The target was a glycosyltransferase from Corynebacterium.

Target sequence: MKASLESRRELSTRGNSPEVVVIRNVFPVASQPTKDRGNHRKDGHLNVLYAGTIGRAQNLQNALEAAKLAKLQGLHVHMIFVGAGAARELLQEKAQEYGVDARFIRLKPAELLNAYYDWADTALVHLAEWEPLRRTVPSKTYELLFNRIHISGVVEGEAADLISSLGGGDVVPPQDPLALAKLWVSLGNNPQRLRVGTTGRDWVIREREEMTPVRLLQIMEQIEASDGNAPS

Starting nanobody, numbered sequentially along the chain: QVQLQESGGGLVQAGGSLRLSCAASGNTFSFYIMGWYRQAPGKEREFVAAISYSGYTIYADSVKGRFTISRDNAKNTVYLQMNSLKPEDTAVYYCASLSGDYWGQGTQVTVSS

Nothing here was measured in an experiment; all structures and effects on binding are computational predictions.

For S54G, the predicted binding verdict was unfavorable relative to the starting design. Ser54, in the binder's CDR2, had lain against the target's His40 and formed a hydrogen bond with its Asp118. With glycine there, the complex could not be modelled reliably. Removing the hydroxyl probably cost the acidic Asp118 a hydrogen bond donor, and glycine may also have loosened the loop. The starting design remained the baseline.

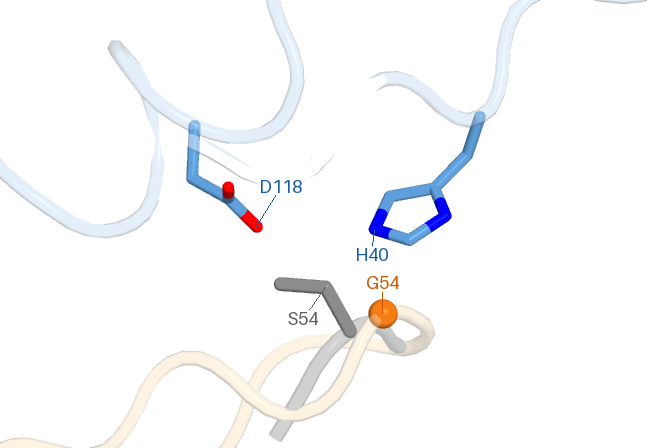
S54G beside the target's His40 and Asp118, with the old side chain in gray, the new one in orange and target residues in blue. Dashes in these pictures mark polar contacts in a single prediction; the text follows the consensus of the predictions, so the two can differ.

In mutant N27K, predicted target binding was diminished. The binder's Asn27, in CDR1, had only grazed the target's Arg103, and the lysine variant had no dependable placement. A positive charge near an arginine could be repulsive, though such a marginal contact offered little evidence. The swap was dropped.

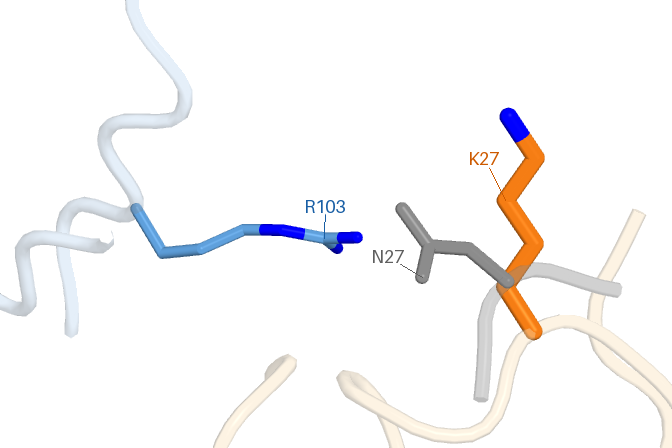
N27K shown with the target's Arg103.

Variant S52H+L98Y had lower predicted affinity than the baseline. Ser52 in CDR2 had been hydrogen bonded to the target's Asp118. Leu98 in CDR3 had rested on the target's Leu112 while making a backbone hydrogen bond to its Tyr116. Both swaps brought in larger rings, and the binding arrangement became uncertain. Crowding was plausible at either site, but the two effects could not be separated, and neither swap was kept.

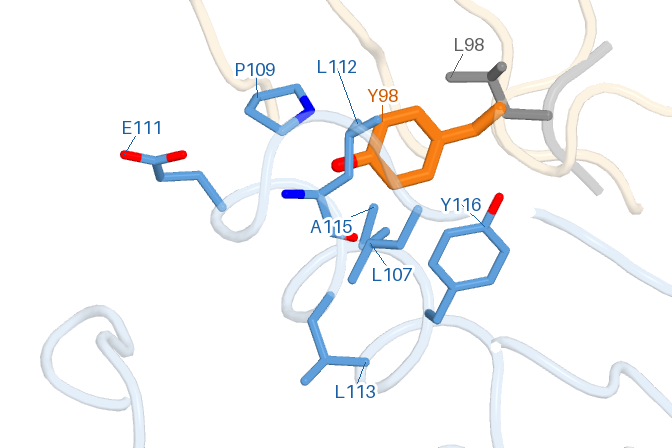
L98Y, with the variant overlaid on the earlier design's pose, near target residues including Pro109, Leu112 and Tyr116.

S54I+D101L was predicted to weaken binding to the target. Isoleucine removed the Ser54 hydroxyl that had bonded to the target's Asp118, while leucine replaced the CDR3 aspartate that had lain against the target's Ile105. No trustworthy complex emerged. The result was consistent with a need for a donor at position 54, although D101L might have contributed. The baseline stayed as it was.

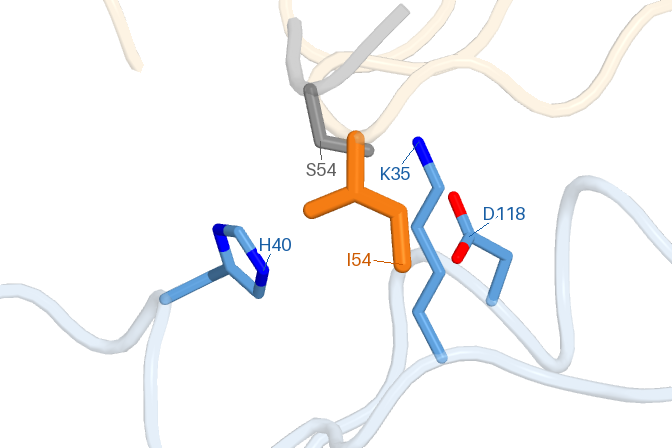
S54I among the target's Lys35, His40 and Asp118.

The computed consequence of Y32L was weakened binding. Tyr32 in CDR1 had nestled against the target's His40 and Trp119, with a hydrogen bond to the histidine. The leucine variant could not be positioned with confidence. Leucine has neither a flat aromatic face nor a hydroxyl, and this partly polar patch probably made use of both. Tyrosine was retained.

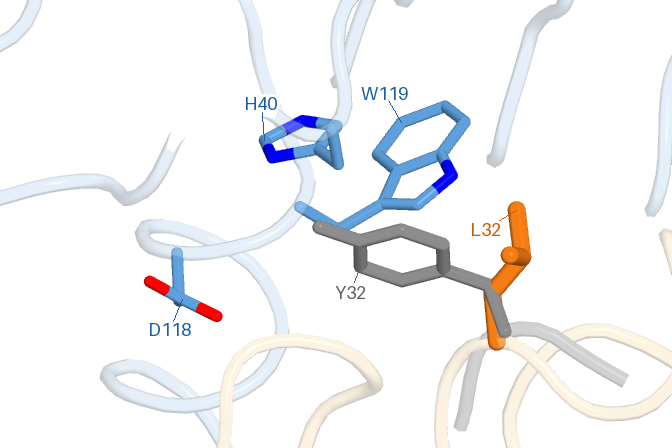
Y32L next to the target's His40, Asp118 and Trp119.

For F29R, the predicted verdict on binding was favorable. Phe29 in CDR1 had leaned on the target's His45 and His78 and made a backbone hydrogen bond to its Arg103. Arginine gave up the His45 and Arg103 contacts but stayed against His78 and formed a hydrogen bond with it. A long side chain with a polar tip may have suited these strand histidines better than a purely hydrophobic ring. F29R became part of the baseline.

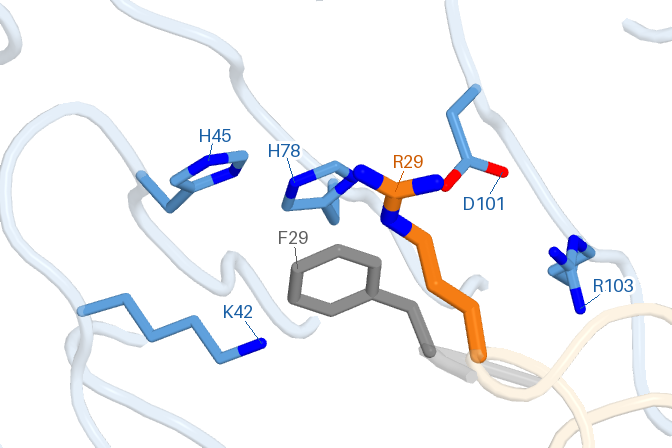
F29R with the target's Lys42, His45, His78, Asp101 and Arg103.

Mutant Y56T showed sharply diminished binding in the prediction. In the new baseline, Tyr56 of CDR2 had been in contact with the target's Asn114. With threonine, no reliable binding mode was found. The side chain had become both smaller and more polar, and the old contact alone did not explain so large a loss. The swap was discarded.

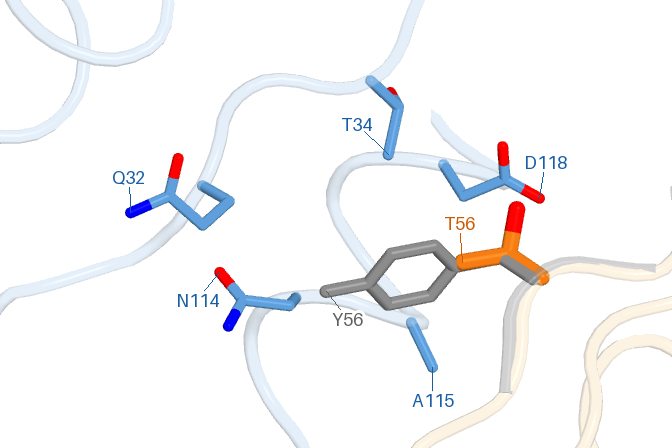
Y56T, overlaid on the earlier design's pose, near the target's Gln32, Thr34, Asn114, Ala115 and Asp118.

For variant I33V+L98M, modelled affinity was far lower than for the baseline. Ile33 in CDR1 had covered the target's Ala115 and Tyr116, and Leu98 had met the neighboring Leu112 and Tyr116. The variant's placement was unresolved. Both swaps preserved hydrophobic character, so the loss suggested that shape mattered along this helical surface: valine is shorter than isoleucine, and methionine is more flexible than leucine. Either could have been responsible, and neither was carried forward.

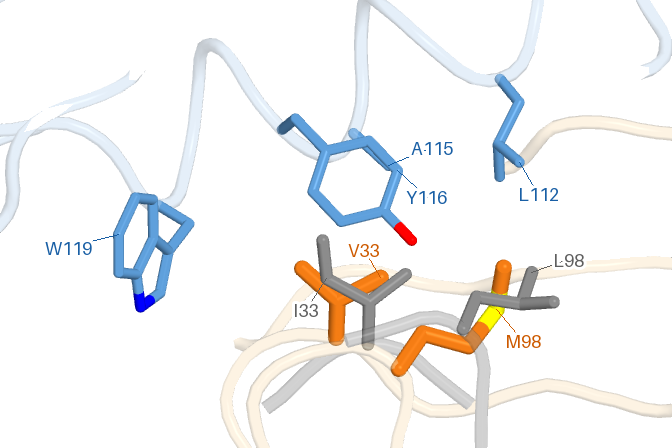
I33V and L98M facing the target's Leu112, Ala115, Tyr116 and Trp119.

L98F was predicted to weaken binding greatly. The baseline leucine had combined nonpolar contact with the target's Leu112 and a backbone hydrogen bond to its Tyr116, whereas phenylalanine yielded no credible complex. Because this swap was made alone, it showed that position 98 was itself sensitive. A rigid ring probably fitted poorly into the space that leucine had filled, and Leu98 stayed.

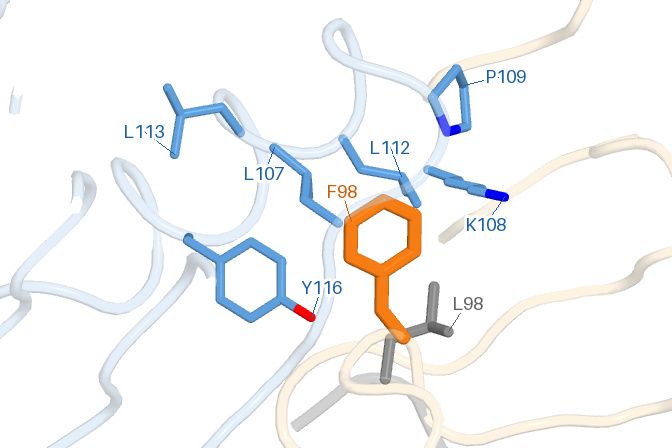
L98F, overlaid on the earlier design's pose, among target residues including Leu107, Pro109, Leu112 and Tyr116.

The predicted consequence of S52R was much weaker binding. Ser52 had sat against the target's Asp118 and formed a hydrogen bond with it. Arginine could in principle have made a salt bridge there, yet the variant had no well-defined position on the target. As with the earlier histidine, the likely difficulty was too much bulk where a short donor already reached its partner. The baseline was unchanged.

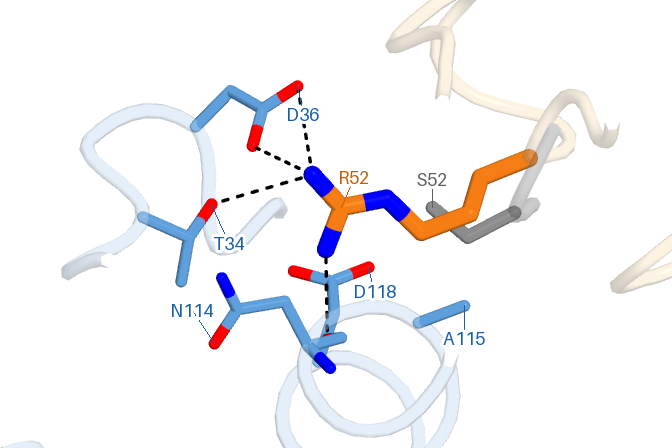
S52R near the target's Thr34, Asp36, Asn114, Ala115 and Asp118.

For G100N, the computed binding verdict was strongly unfavorable. Gly100 in CDR3 had only brushed the target's Arg103 and Ile105, and the asparagine variant could not be placed reliably. Those faint contacts did not account for the loss. Glycine may have allowed a close approach or a backbone shape that supported the hydrogen bonds of the binder's Leu98 and Ser99. It was left in place.

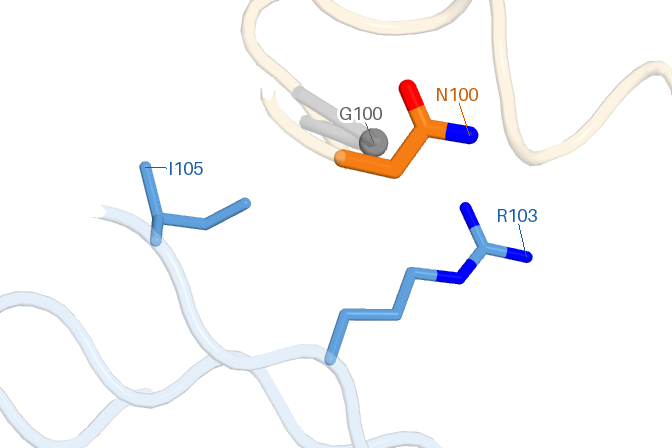
G100N beside the target's Arg103 and Ile105.

In mutant I58T, predicted target binding was enhanced. Ile58 in CDR2 had touched the target's Glu111 and Leu112, while threonine touched only Glu111. The gain therefore did not appear to come from added contact. A smaller, polar side chain may simply have been a better neighbor for the charged glutamate. I58T joined F29R in the baseline.

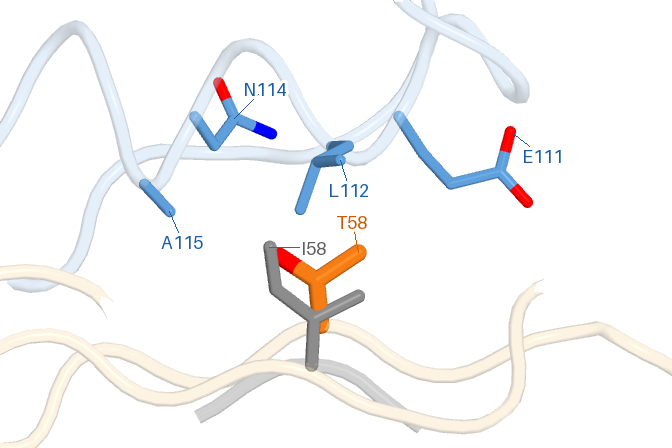
I58T with the target's Glu111, Leu112, Asn114 and Ala115.

Variant L98I had far lower predicted affinity than this baseline. Isoleucine still lay against the target's Leu112, but the backbone hydrogen bond to its Tyr116 was gone. Branching closer to the main chain may have shifted the CDR3 backbone. Together with the tyrosine, methionine and phenylalanine variants, this suggested that the site depended on leucine's particular shape. The swap was not kept.

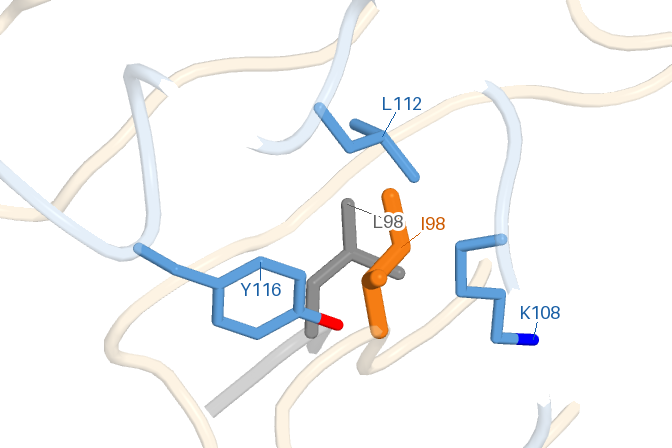
L98I near the target's Lys108, Leu112 and Tyr116.

R29L+S52N was expected to weaken binding substantially. Arg29 had been resting on the target's His78, and Ser52 had kept its close contact and hydrogen bond with the target's Asp118. The modelled complex was too uncertain to show new contacts. Leucine removed the polar tip at position 29, and asparagine again enlarged position 52. Both fitted earlier trends, but neither could be singled out, and the baseline stood.

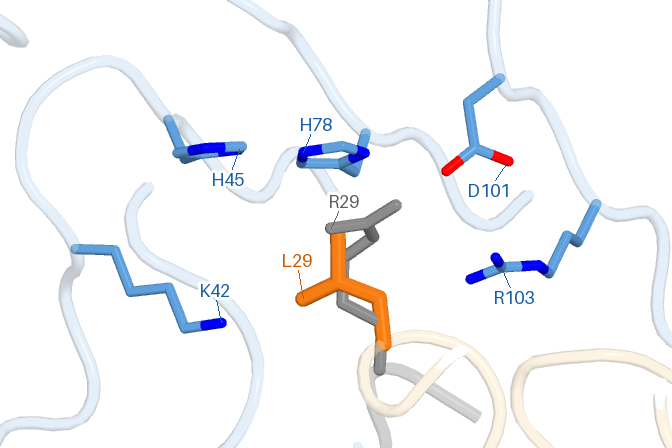
R29L shown with the target's Lys42, His45, His78, Asp101 and Arg103.

The predicted consequence of Y56V+S99V was greatly strengthened binding. Tyr56 had by then been lying across the target's Pro33, Asn114 and Ala115, whereas valine sat against Asn114 and Asp118. In CDR3, Val99 kept the serine's backbone hydrogen bond to the target's Arg103 and added contact with its Trp119, a suitable partner for a nonpolar side chain. Elsewhere, the binder's Arg29 moved from the target's His78 to His45, Thr58 reached Leu112, and Leu98 gained a backbone hydrogen bond to Arg103.

Since the similarly sized threonine had fared badly at position 56, shrinking that residue was not a sufficient explanation. Valine's nonpolar character might have mattered, or S99V might have supplied the gain. Neither swap was tried alone, and both were carried forward.

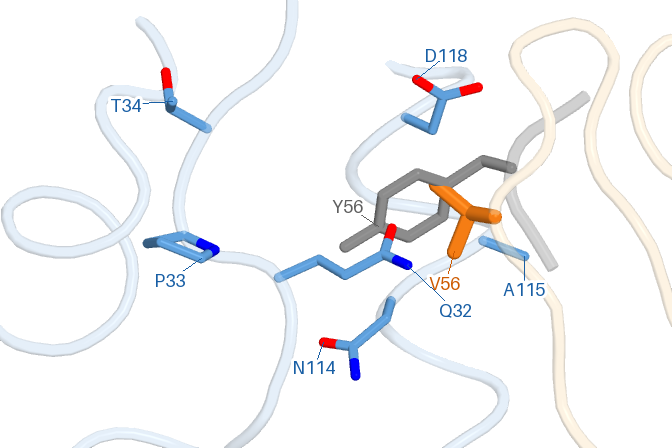
Y56V among the target's Gln32, Pro33, Thr34, Asn114, Ala115 and Asp118.

The best design overall was F29R+Y56V+I58T+S99V, with a confidently modelled interface and far better predicted binding than the start.

Final sequence: QVQLQESGGGLVQAGGSLRLSCAASGNTRSFYIMGWYRQAPGKEREFVAAISYSGVTTYADSVKGRFTISRDNAKNTVYLQMNSLKPEDTAVYYCASLVGDYWGQGTQVTVSS

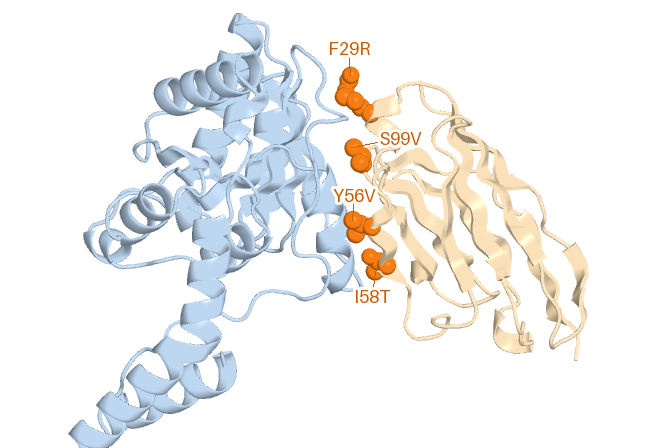
The whole final complex, with the target in pale blue, the binder in pale orange and the side chains that differ from the start as orange spheres.

The predictions favored a binder that closely followed the target's helical surface from Glu111 to Trp119. Its nonpolar part was covered by the binder's Ile33, Phe47, Leu98 and Val99, with leucine preferred over every alternative tried at position 98. The target's Asp118 took hydrogen bonds from the binder's small Ser52 and Ser54 and from Tyr32, whose ring also met His40 and Trp119. The CDR3 backbone at positions 98 and 99 bonded to the target's Arg103, and at 98 also to Tyr116.

Around this core, the models favored a long, polar arginine at binder position 29 by the target's histidines and a small, polar threonine at 58 by its Glu111, which also formed a salt bridge with the framework's Lys64. Valines at 56 and 99 were supported only as a pair. The predictions argued against enlarging Ser52 or Gly100, removing the hydroxyl at 54 or the tyrosine at 32, reshaping Leu98, and introducing lysine at 27 or threonine alone at 56.